Antibody replacements against a clostridial GAF domain

The target was a GAF domain-containing protein from an unclassified Clostridium, and the sequence used may represent just one domain of it. The site was a largely helical surface with adjoining loops and short stretches of strand, where acidic side chains were interspersed with aromatic and other nonpolar ones. The binder was an antibody Fv with a heavy chain (HC) and a light chain (LC).

Target sequence: MSEFETAVNEYKADEIKYKIRRVDKLFSDLYDACNVGDINYHQFKDGHLDPIHIMETDLMGIKRWKDTHRSMKDRLTIKGDPVLERIIEGETVYIYDVPNDPQSSPAFRAFGIKSLVVYPLFDKEDGNKAIGLICIPSLDKHHIFTDKEIKECGQLIRQFNEDMYNDNV

Starting Fv: VH: QVQLQQPGAELVKPGASVKLSCKASGYTFTDYRVHWVKQRPGRGLEWIGRINPDRGRTAYNEKFKSKATLQVDKPSSTAYMQLSSLTSEDSAVYYCARGLRAGRNNFYYWGQGTTLTVSS VL: QAVVTQESALTTSPGETVTLTCRSSTGAVTPFRNVNWVQEKPDHLFTGLIGGFFSRLPGVPARFSGSLIGDKAALTITGGQTEDEAIYFCALQIGKDWVFGGGTKLTVL

Computed backbone of the complex, before any changes:
């Protein structure tokens, strides 16, 4: 099976499981709100971040992004990570200066992220249990995420979180 | 099959305004952002801005924020760029462009450009 | 006020490999930075070549590839052909903006 055929099959499976078209709609709305790209979605799986989707329509690009992150899963361990532990506790995390902030994650530094805001996604049954996250990174320069931007993105993500459990949205 | 149709030329007087069109076909217009790009001879390409047809949200290069206004007409699947207070510096070829879908592929499909001449 | 710098002109011959580069004034081009490569042929015929994550776009010949070389983005044409004579632009996403390089005129003799 070709690399491209593998990417197509993974996308089809992910659409069934995670409703990727709804995720793409959220990403489009977040991009319009914050003017920074590469918005991405990870789940928490077996104590690590596991990549689900990134704001990208090239299936080979998505596959390469996911493969890269899965190859780094030992660096993306939740326990002991200053950012991920705050996310699992339900906190939205904004870091203006990822390379130099002592409370940032080593993985985010390695990806060339200058600034980020990260939002938890919550379980349907246990609204205090974070099951994943949405990351909004600025890769090329520092970005001031204003209180308005953070609030607007938060509202969009909360609505998505509620809707992801509704088959009729 | 994806097409972005632009008029070939526009001739306008200094101080006037012009509204350049980009008619999309072969895809769902509201699913993709439209970018606008300026080309002057010997000066390469300058990104002007983008518009998301879904809700009309825009982002502009700061250089063009007071010059250009981006709009869409959903029923006709047409993107528009209005240029105001025209000077000879606005004489250029203007393109609309679109990626494959939202994300990193932003400049795959291009219109053939409209040559704008600002002349007395 | 980011500046994206490309070679102004390069010359190659049919069958040779040529590499075009793209440098950002804002710092190194990282593996995850959003870089697009675009070809302009005569009479304003533009088409995308390379998109995000250095992916070759649909219909683009396999001789075109995107990569990083040091701190720059690169477009490599392996076994160049006469129809590859064109102007090649890179575009970098910097914050909300897209910044195009000045373009490289590739001559194939």
């Amino acid at each position: 099976m070709s690399e491209f055929e593998t990417a197509v099959n993974e996308y089809k499976a992910d659409e069934i499981k995670y409703k990727i078209r709804r995720v793409d709609k959220l990403f489009s709305d977040l991009y319009d709100a914050c003017n920074v790209g590469d918005i991405n979605y990870h789940q928490f799986k077996d104590g690590h971040l596991d990549p689900i989707h990134i704001m990208e329509t090239d299936l080979m690009g998505i596959k390469r992004w996911k493969d890269t992150h899965r190859s780094m899963k030992d660096r993306l361990t939740i326990k002991g990570d200053p950012v991920l532990e705050r996310i699992i506790e339900g906190e939205t995390v904004y870091i203006y200066d990822v390379p130099n902030d002592p409370q940032s994650s080593p993985a985010f530094r390695a990806f060339g992220i200058k600034s980020l805001v990260v939002y938890p996604l919550f379980d349907k049954e246990d609204g205090n249990k974070a099951i994943g996250l949405i990351c909004i990174p600025s890769l090329d320069k520092h970005h001031i995420f204003t209180d308005k931007e953070i609030k607007e993105c938060g509202q969009l993500i909360r609505q998505f979180n509620e809707d992801m459990y509704n088959d009729n949205v | 099959q994806v097409q972005l149709q632009q008029p070939g030329a526009e001739l306008v007087k200094p101080g006037a305004s012009v509204k350049l069109s980009c008619k999309a076909s072969g895809y769902t217009f509201t699913d993709y952002r439209v970018h606008w790009v300026k080309q002057r001879p010997g000066r390469g390409l300058e990104w002007i801005g983008r518009i998301n047809p879904d809700r009309g949200r825009t982002a502009y290069n700061e250089k063009f924020k007071s010059k250009a206004t981006l709009q869409v007409d959903k029923p006709s699947s047409t993107a528009y760029m209005q240029l105001s207070s025209l000077t000879s510096e606005d004489s250029a070829v203007y393109y609309c462009a679109r990626g494959l879908r939202a994300g990193r592929n932003n400049f795959y499909y291009w219109g053939q450009g409209t040559t704008l001449t600002v002349s007395s | 006020q980011a500046v994206v710098t490309q070679e102004s002109a390069l010359t190659t011959s049919p069958g040779e490999t040529v590499t075009l580069t793209c440098r950002s004034s804002t710092g190194a081009v990282t593996p995850f930075r959003n870089v697009n490569w675009v070809q302009e042929k005569p009479d304003h015929l533009f088409t995308g070549l390379i998109g995000g994550f250095f992916s070759r776009l649909p219909g683009v010949p396999a001789r075109f590839s995107g990569s990083l070389i040091g701190d720059k983005a690169a477009l490599t044409i392996t076994g160049g052909q006469t129809e590859d004579e064109a102007i090649y632009f890179c575009a970098l996403q910097i914050g909300k903006d897209w910044v195009f390089g000045g373009g490289t005129k590739l001559t194939v003799l």

All structures here were computed, and every outcome reflects a prediction about the interface, with no affinity measured. Residues are numbered sequentially along each chain, not by an antibody convention, and those without an HC or LC label belong to the target. Each candidate was compared with the baseline, the best design up to that point.

1. HC R55Y, in CDR-H2, was strongly disfavored by the calculation. The arginine had formed a salt bridge with target D29, whereas the tyrosine candidate could not be placed on the target with any confidence. Tyrosine cannot supply that positive charge, which may have mattered beside an acidic helix, but without a reliable model the cause remained uncertain.

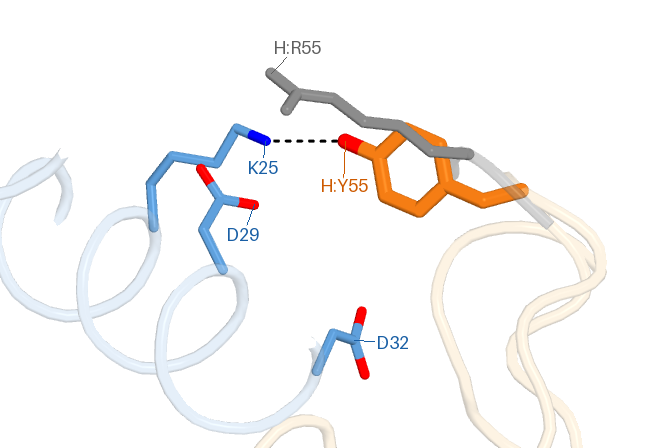
HC R55Y is shown with target K25, D29 and D32; in the close-ups, the old side chain is gray, the new one orange and the target residues blue. The close-ups each come from a single predicted structure, whose polar contacts are dashed; the description keeps to bonds found in a majority of the models.

2. HC N52Y, in the same loop, produced a large predicted loss. The asparagine had rested against target D32 and hydrogen-bonded to it. Again no trustworthy arrangement of the complex emerged. A plausible reading is that an aromatic ring was too bulky for a spot where a short amide could reach the carboxylate.

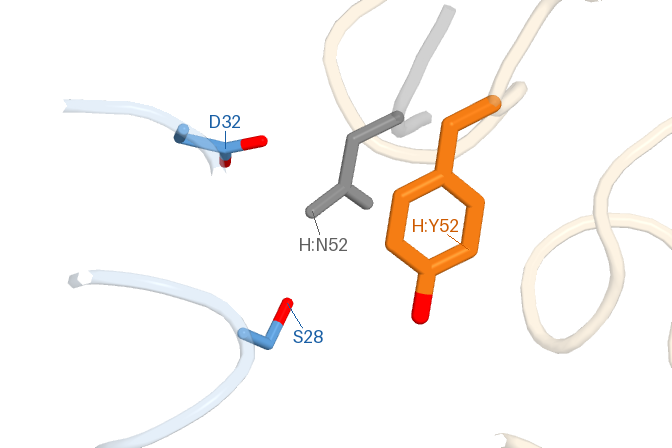
HC N52Y is shown with target S28 and D32.

3. With HC R57L, also in CDR-H2, the Fv was predicted to bind more weakly. The arginine had lain against target D32, donated a hydrogen bond to its backbone and paired with E152. Leucine retained only the packing, and a backbone hydrogen bond from HC R104 to target E56 also disappeared. A purely hydrocarbon side chain was probably a poor neighbor for these acidic groups.

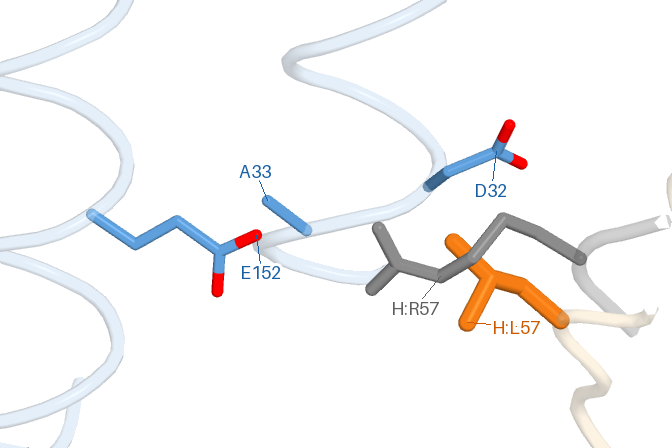
HC R57L is shown with target D32, A33 and E152.

4. LC G52N, in CDR-L2, was expected to hurt. The glycine had only grazed target D58, while the asparagine packed against E56. The added contact did not itself explain the loss. Possibly the loop needed the close approach or backbone freedom that glycine allows.

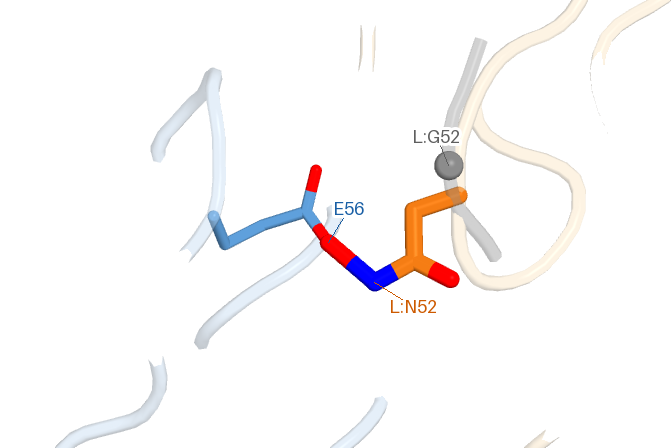
LC G52N is shown with target E56.

5. HC R104G, in CDR-H3, gave a large predicted gain. The arginine had made a salt bridge with target D38 and a backbone hydrogen bond to E56, and the glycine merely brushed E56 and T57. The new contacts appeared elsewhere: HC R101 hydrogen-bonded to the backbone of T57, LC S55 packed against M60, and LC L57 against D58. Removing the long side chain may have let both chains settle better around this target loop, more than repaying the lost salt bridge. This candidate became the baseline.

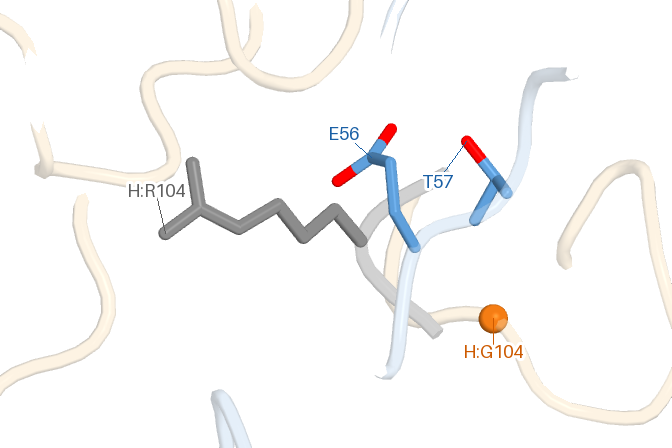
HC R104G is shown with target E56 and T57, with the previous binder superimposed on the new pose.

6. HC G103S, next door in CDR-H3, left the prediction essentially unchanged. The glycine had been in marginal contact with target D24, M55 and E56, and the serine packed against D24 and hydrogen-bonded to it. There seemed to be room for a small polar side chain, although its bond may have done little more than replace one to water. The baseline kept glycine.

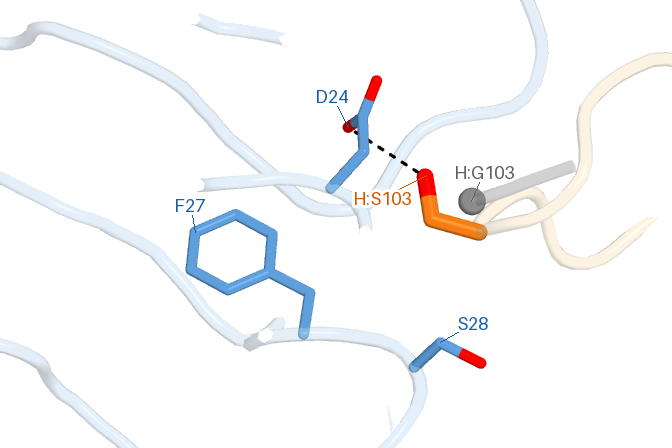
HC G103S is shown with target D24, F27 and S28.

7. For HC L100Y, also in CDR-H3, the calculation showed no clear preference. Leucine and tyrosine both packed against target D58, and the hydroxyl found no new partner. A potentially repulsive approach between HC D54 and target D29 vanished without evident benefit. The position apparently accepted either kind of bulk, and leucine was retained.

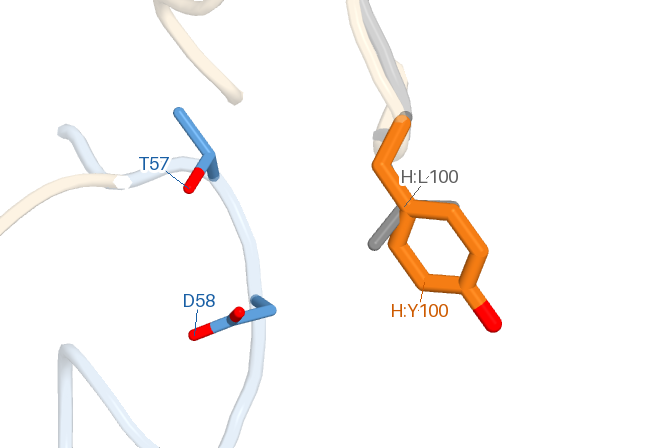
HC L100Y is shown with target T57 and D58.

8. The LC K96G candidate, altered in CDR-L3, was predicted to bind more tightly. The lysine had simply packed against target N35. The glycine used its backbone to hydrogen-bond with Y31 and with the backbone of N35, while neighboring LC G95 gained a backbone-to-backbone bond with G37. LC T26 and LC I94 also gained packing against D140 and K141, respectively. LC L57 lost its contact with D58, and HC D54 no longer sat close to the like-charged D29. Glycine probably allowed CDR-L3 to lie near enough to the target for main-chain pairing. The new baseline carried both HC R104G and LC K96G.

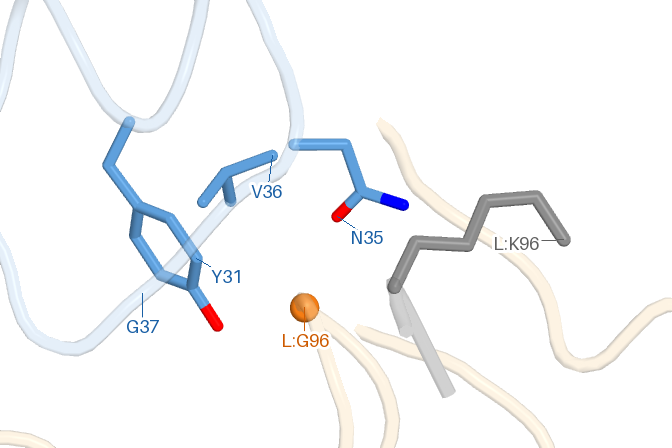
LC K96G is shown with target Y31, N35, V36 and G37.

9. LC P31I, in CDR-L1, was about neutral in the calculation. The proline had no persistent contact with the target, whereas isoleucine reached T68. Meanwhile, HC N105 lost its hydrogen bond to target E56. The small gain in packing may have been offset by that loss or been too slight to matter, and the replacement was not carried forward.

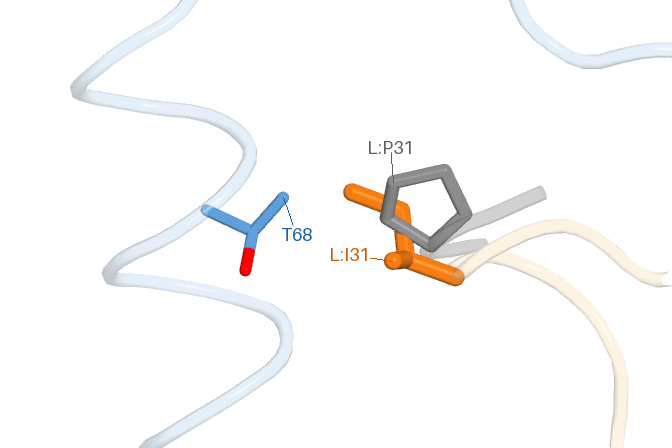
LC P31I is shown with target T68.

10. HC N105R, in CDR-H3, brought neither a predicted gain nor a loss. The asparagine had hydrogen-bonded to target Y31 and E56 and packed against E56. Arginine instead bonded to the backbones of G37 and M55, packed against both and against D38, and formed a salt bridge with D38. Elsewhere, HC R101 lost its bond to the T57 backbone, and packing was lost between HC R33 and S28 and between LC N34 and E56. One polar network seemed to have been traded for another of similar worth, so asparagine stayed.

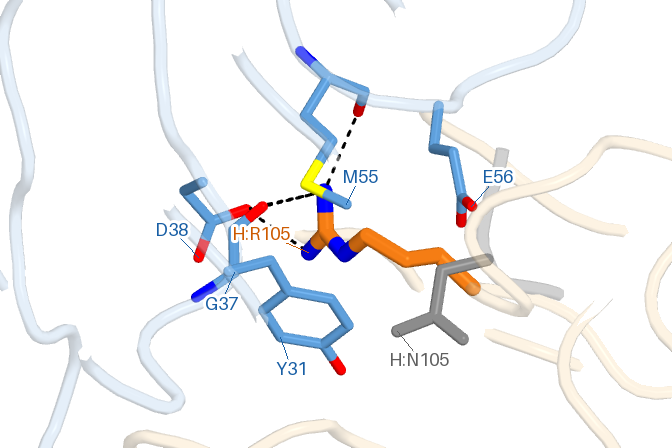
HC N105R is shown with target Y31, G37, D38, M55 and E56.

11. With HC R57H, back in CDR-H2, predicted binding was about the same. Histidine kept the packing against target D32 but gave up the bond to its backbone and the salt bridge with E152. Leucine had lost the same interactions, so their absence alone could not account for its poorer showing. The polar imidazole may have suited the acidic surroundings better, although the two replacements were made on different baselines. Arginine remained in place.

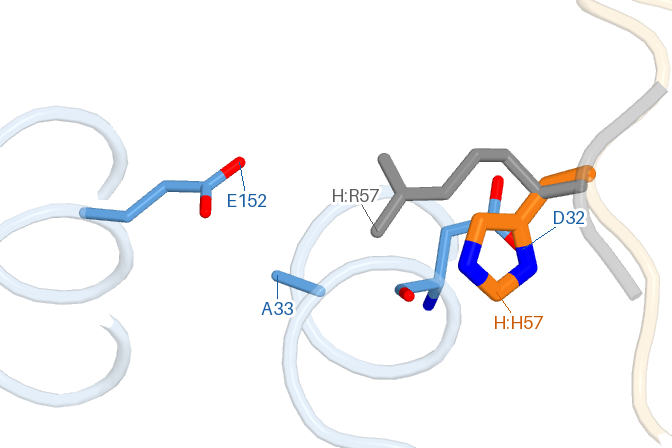
HC R57H is shown with target D32, A33 and E152.

12. LC R33N, in CDR-L1, was disfavored by the calculation. The arginine had packed against target D140 and formed a salt bridge with it, and asparagine offered only a hydrogen bond. LC F32 lost contact with M72 and gained it with W65, while the backbone of LC F53 gained a bond to R64. These shifts apparently did not compensate for putting a short, neutral side chain opposite the aspartate.

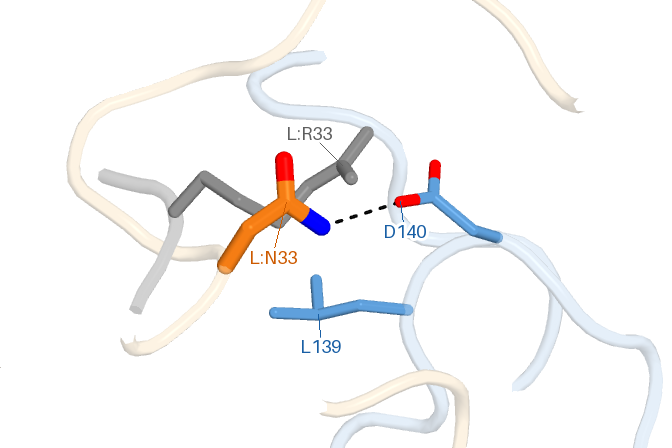
LC R33N is shown with target L139 and D140.

13. LC G51A, in the framework just before CDR-L2, resulted in a predicted loss. Glycine and alanine alike made only glancing contact with target T57, but their neighbors shifted. LC N34 lost its bond to the E56 backbone, and LC F53 and LC S55 lost packing against T57 and M60, respectively. LC F32 gained contact with W65, and the LC F53 backbone bonded to R64. Even a methyl group may have been enough to disturb the fit along this target segment.

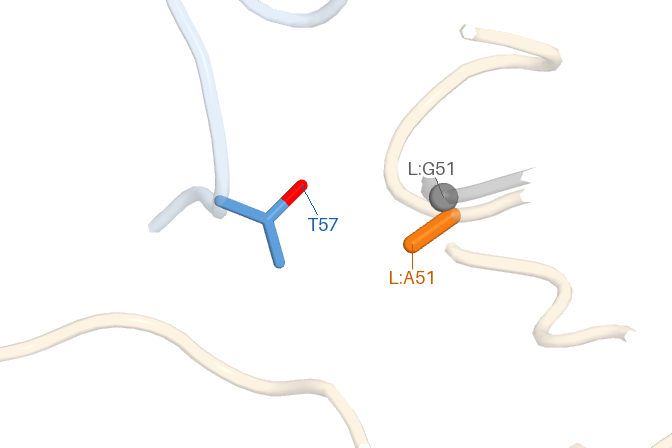
LC G51A is shown with target T57.

14. The LC G96R candidate, altered in CDR-L3, was predicted to bind much more weakly. Arginine packed against target N35 and H143 and hydrogen-bonded to H143, but the backbone bonds that glycine had made to Y31 and N35 were gone. So were the bonds from LC G95 to G37 and from LC N34 to E56, and the salt bridge between LC D97 and K141, although LC S55 gained a bond to the G61 backbone. Like lysine before it, the long basic side chain seemed to prevent close main-chain pairing. Glycine was kept.

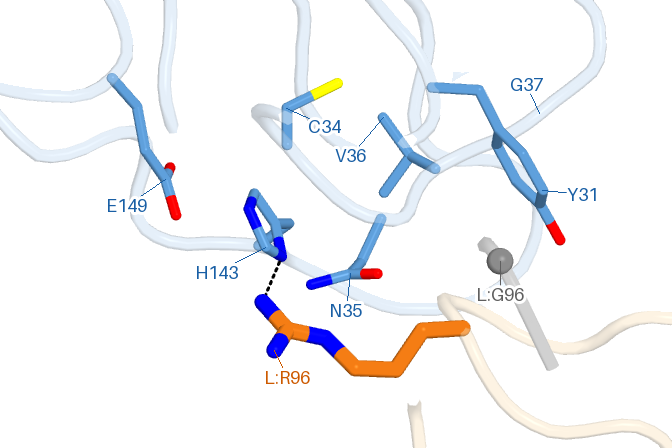
LC G96R is shown with target Y31, C34, N35, V36, G37, H143 and E149.

The best design overall was candidate 8, carrying HC R104G and LC K96G. It had a confidently modelled interface and represented a large predicted gain over the starting Fv.

Final Fv: VH: QVQLQQPGAELVKPGASVKLSCKASGYTFTDYRVHWVKQRPGRGLEWIGRINPDRGRTAYNEKFKSKATLQVDKPSSTAYMQLSSLTSEDSAVYYCARGLRAGGNNFYYWGQGTTLTVSS VL: QAVVTQESALTTSPGETVTLTCRSSTGAVTPFRNVNWVQEKPDHLFTGLIGGFFSRLPGVPARFSGSLIGDKAALTITGGQTEDEAIYFCALQIGGDWVFGGGTKLTVL

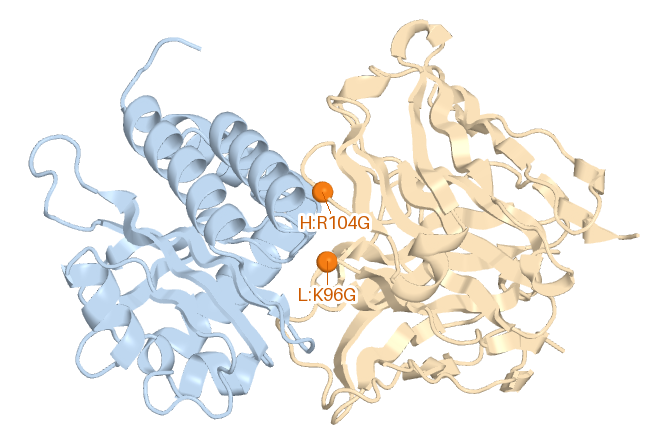
The whole final complex is shown with the target in pale blue, the binder in pale orange and the side chains that differ from the start as orange spheres.

For this target, the predictions favored polar and basic groups facing the acidic residues. HC R33, HC N52 and HC R57 converged on D32, HC R101 paired with D24, and LC R33 with D140. HC R50 and HC N105 hydrogen-bonded to Y31, and LC D97 supplied a negative charge for K141. The aromatic LC F32 and LC F53 covered the less polar patch around I54, W65, M72 and F111, although neither was varied. Arginine was preferred to tyrosine at HC 55, even though its salt bridge with D29 was not among the final contacts.

The calculation also favored glycine where the binder approached the target loops: at HC 104, LC 51 and LC 52 near E56 to D58, and at LC 96 beside N35. It argued against long basic side chains at HC 104 and LC 96, tyrosine at HC 52, leucine at HC 57 and asparagine at LC 33. Extra side-chain contacts alone brought no predicted benefit, and both predicted gains came from removing a side chain, which apparently let the surrounding residues fit more closely.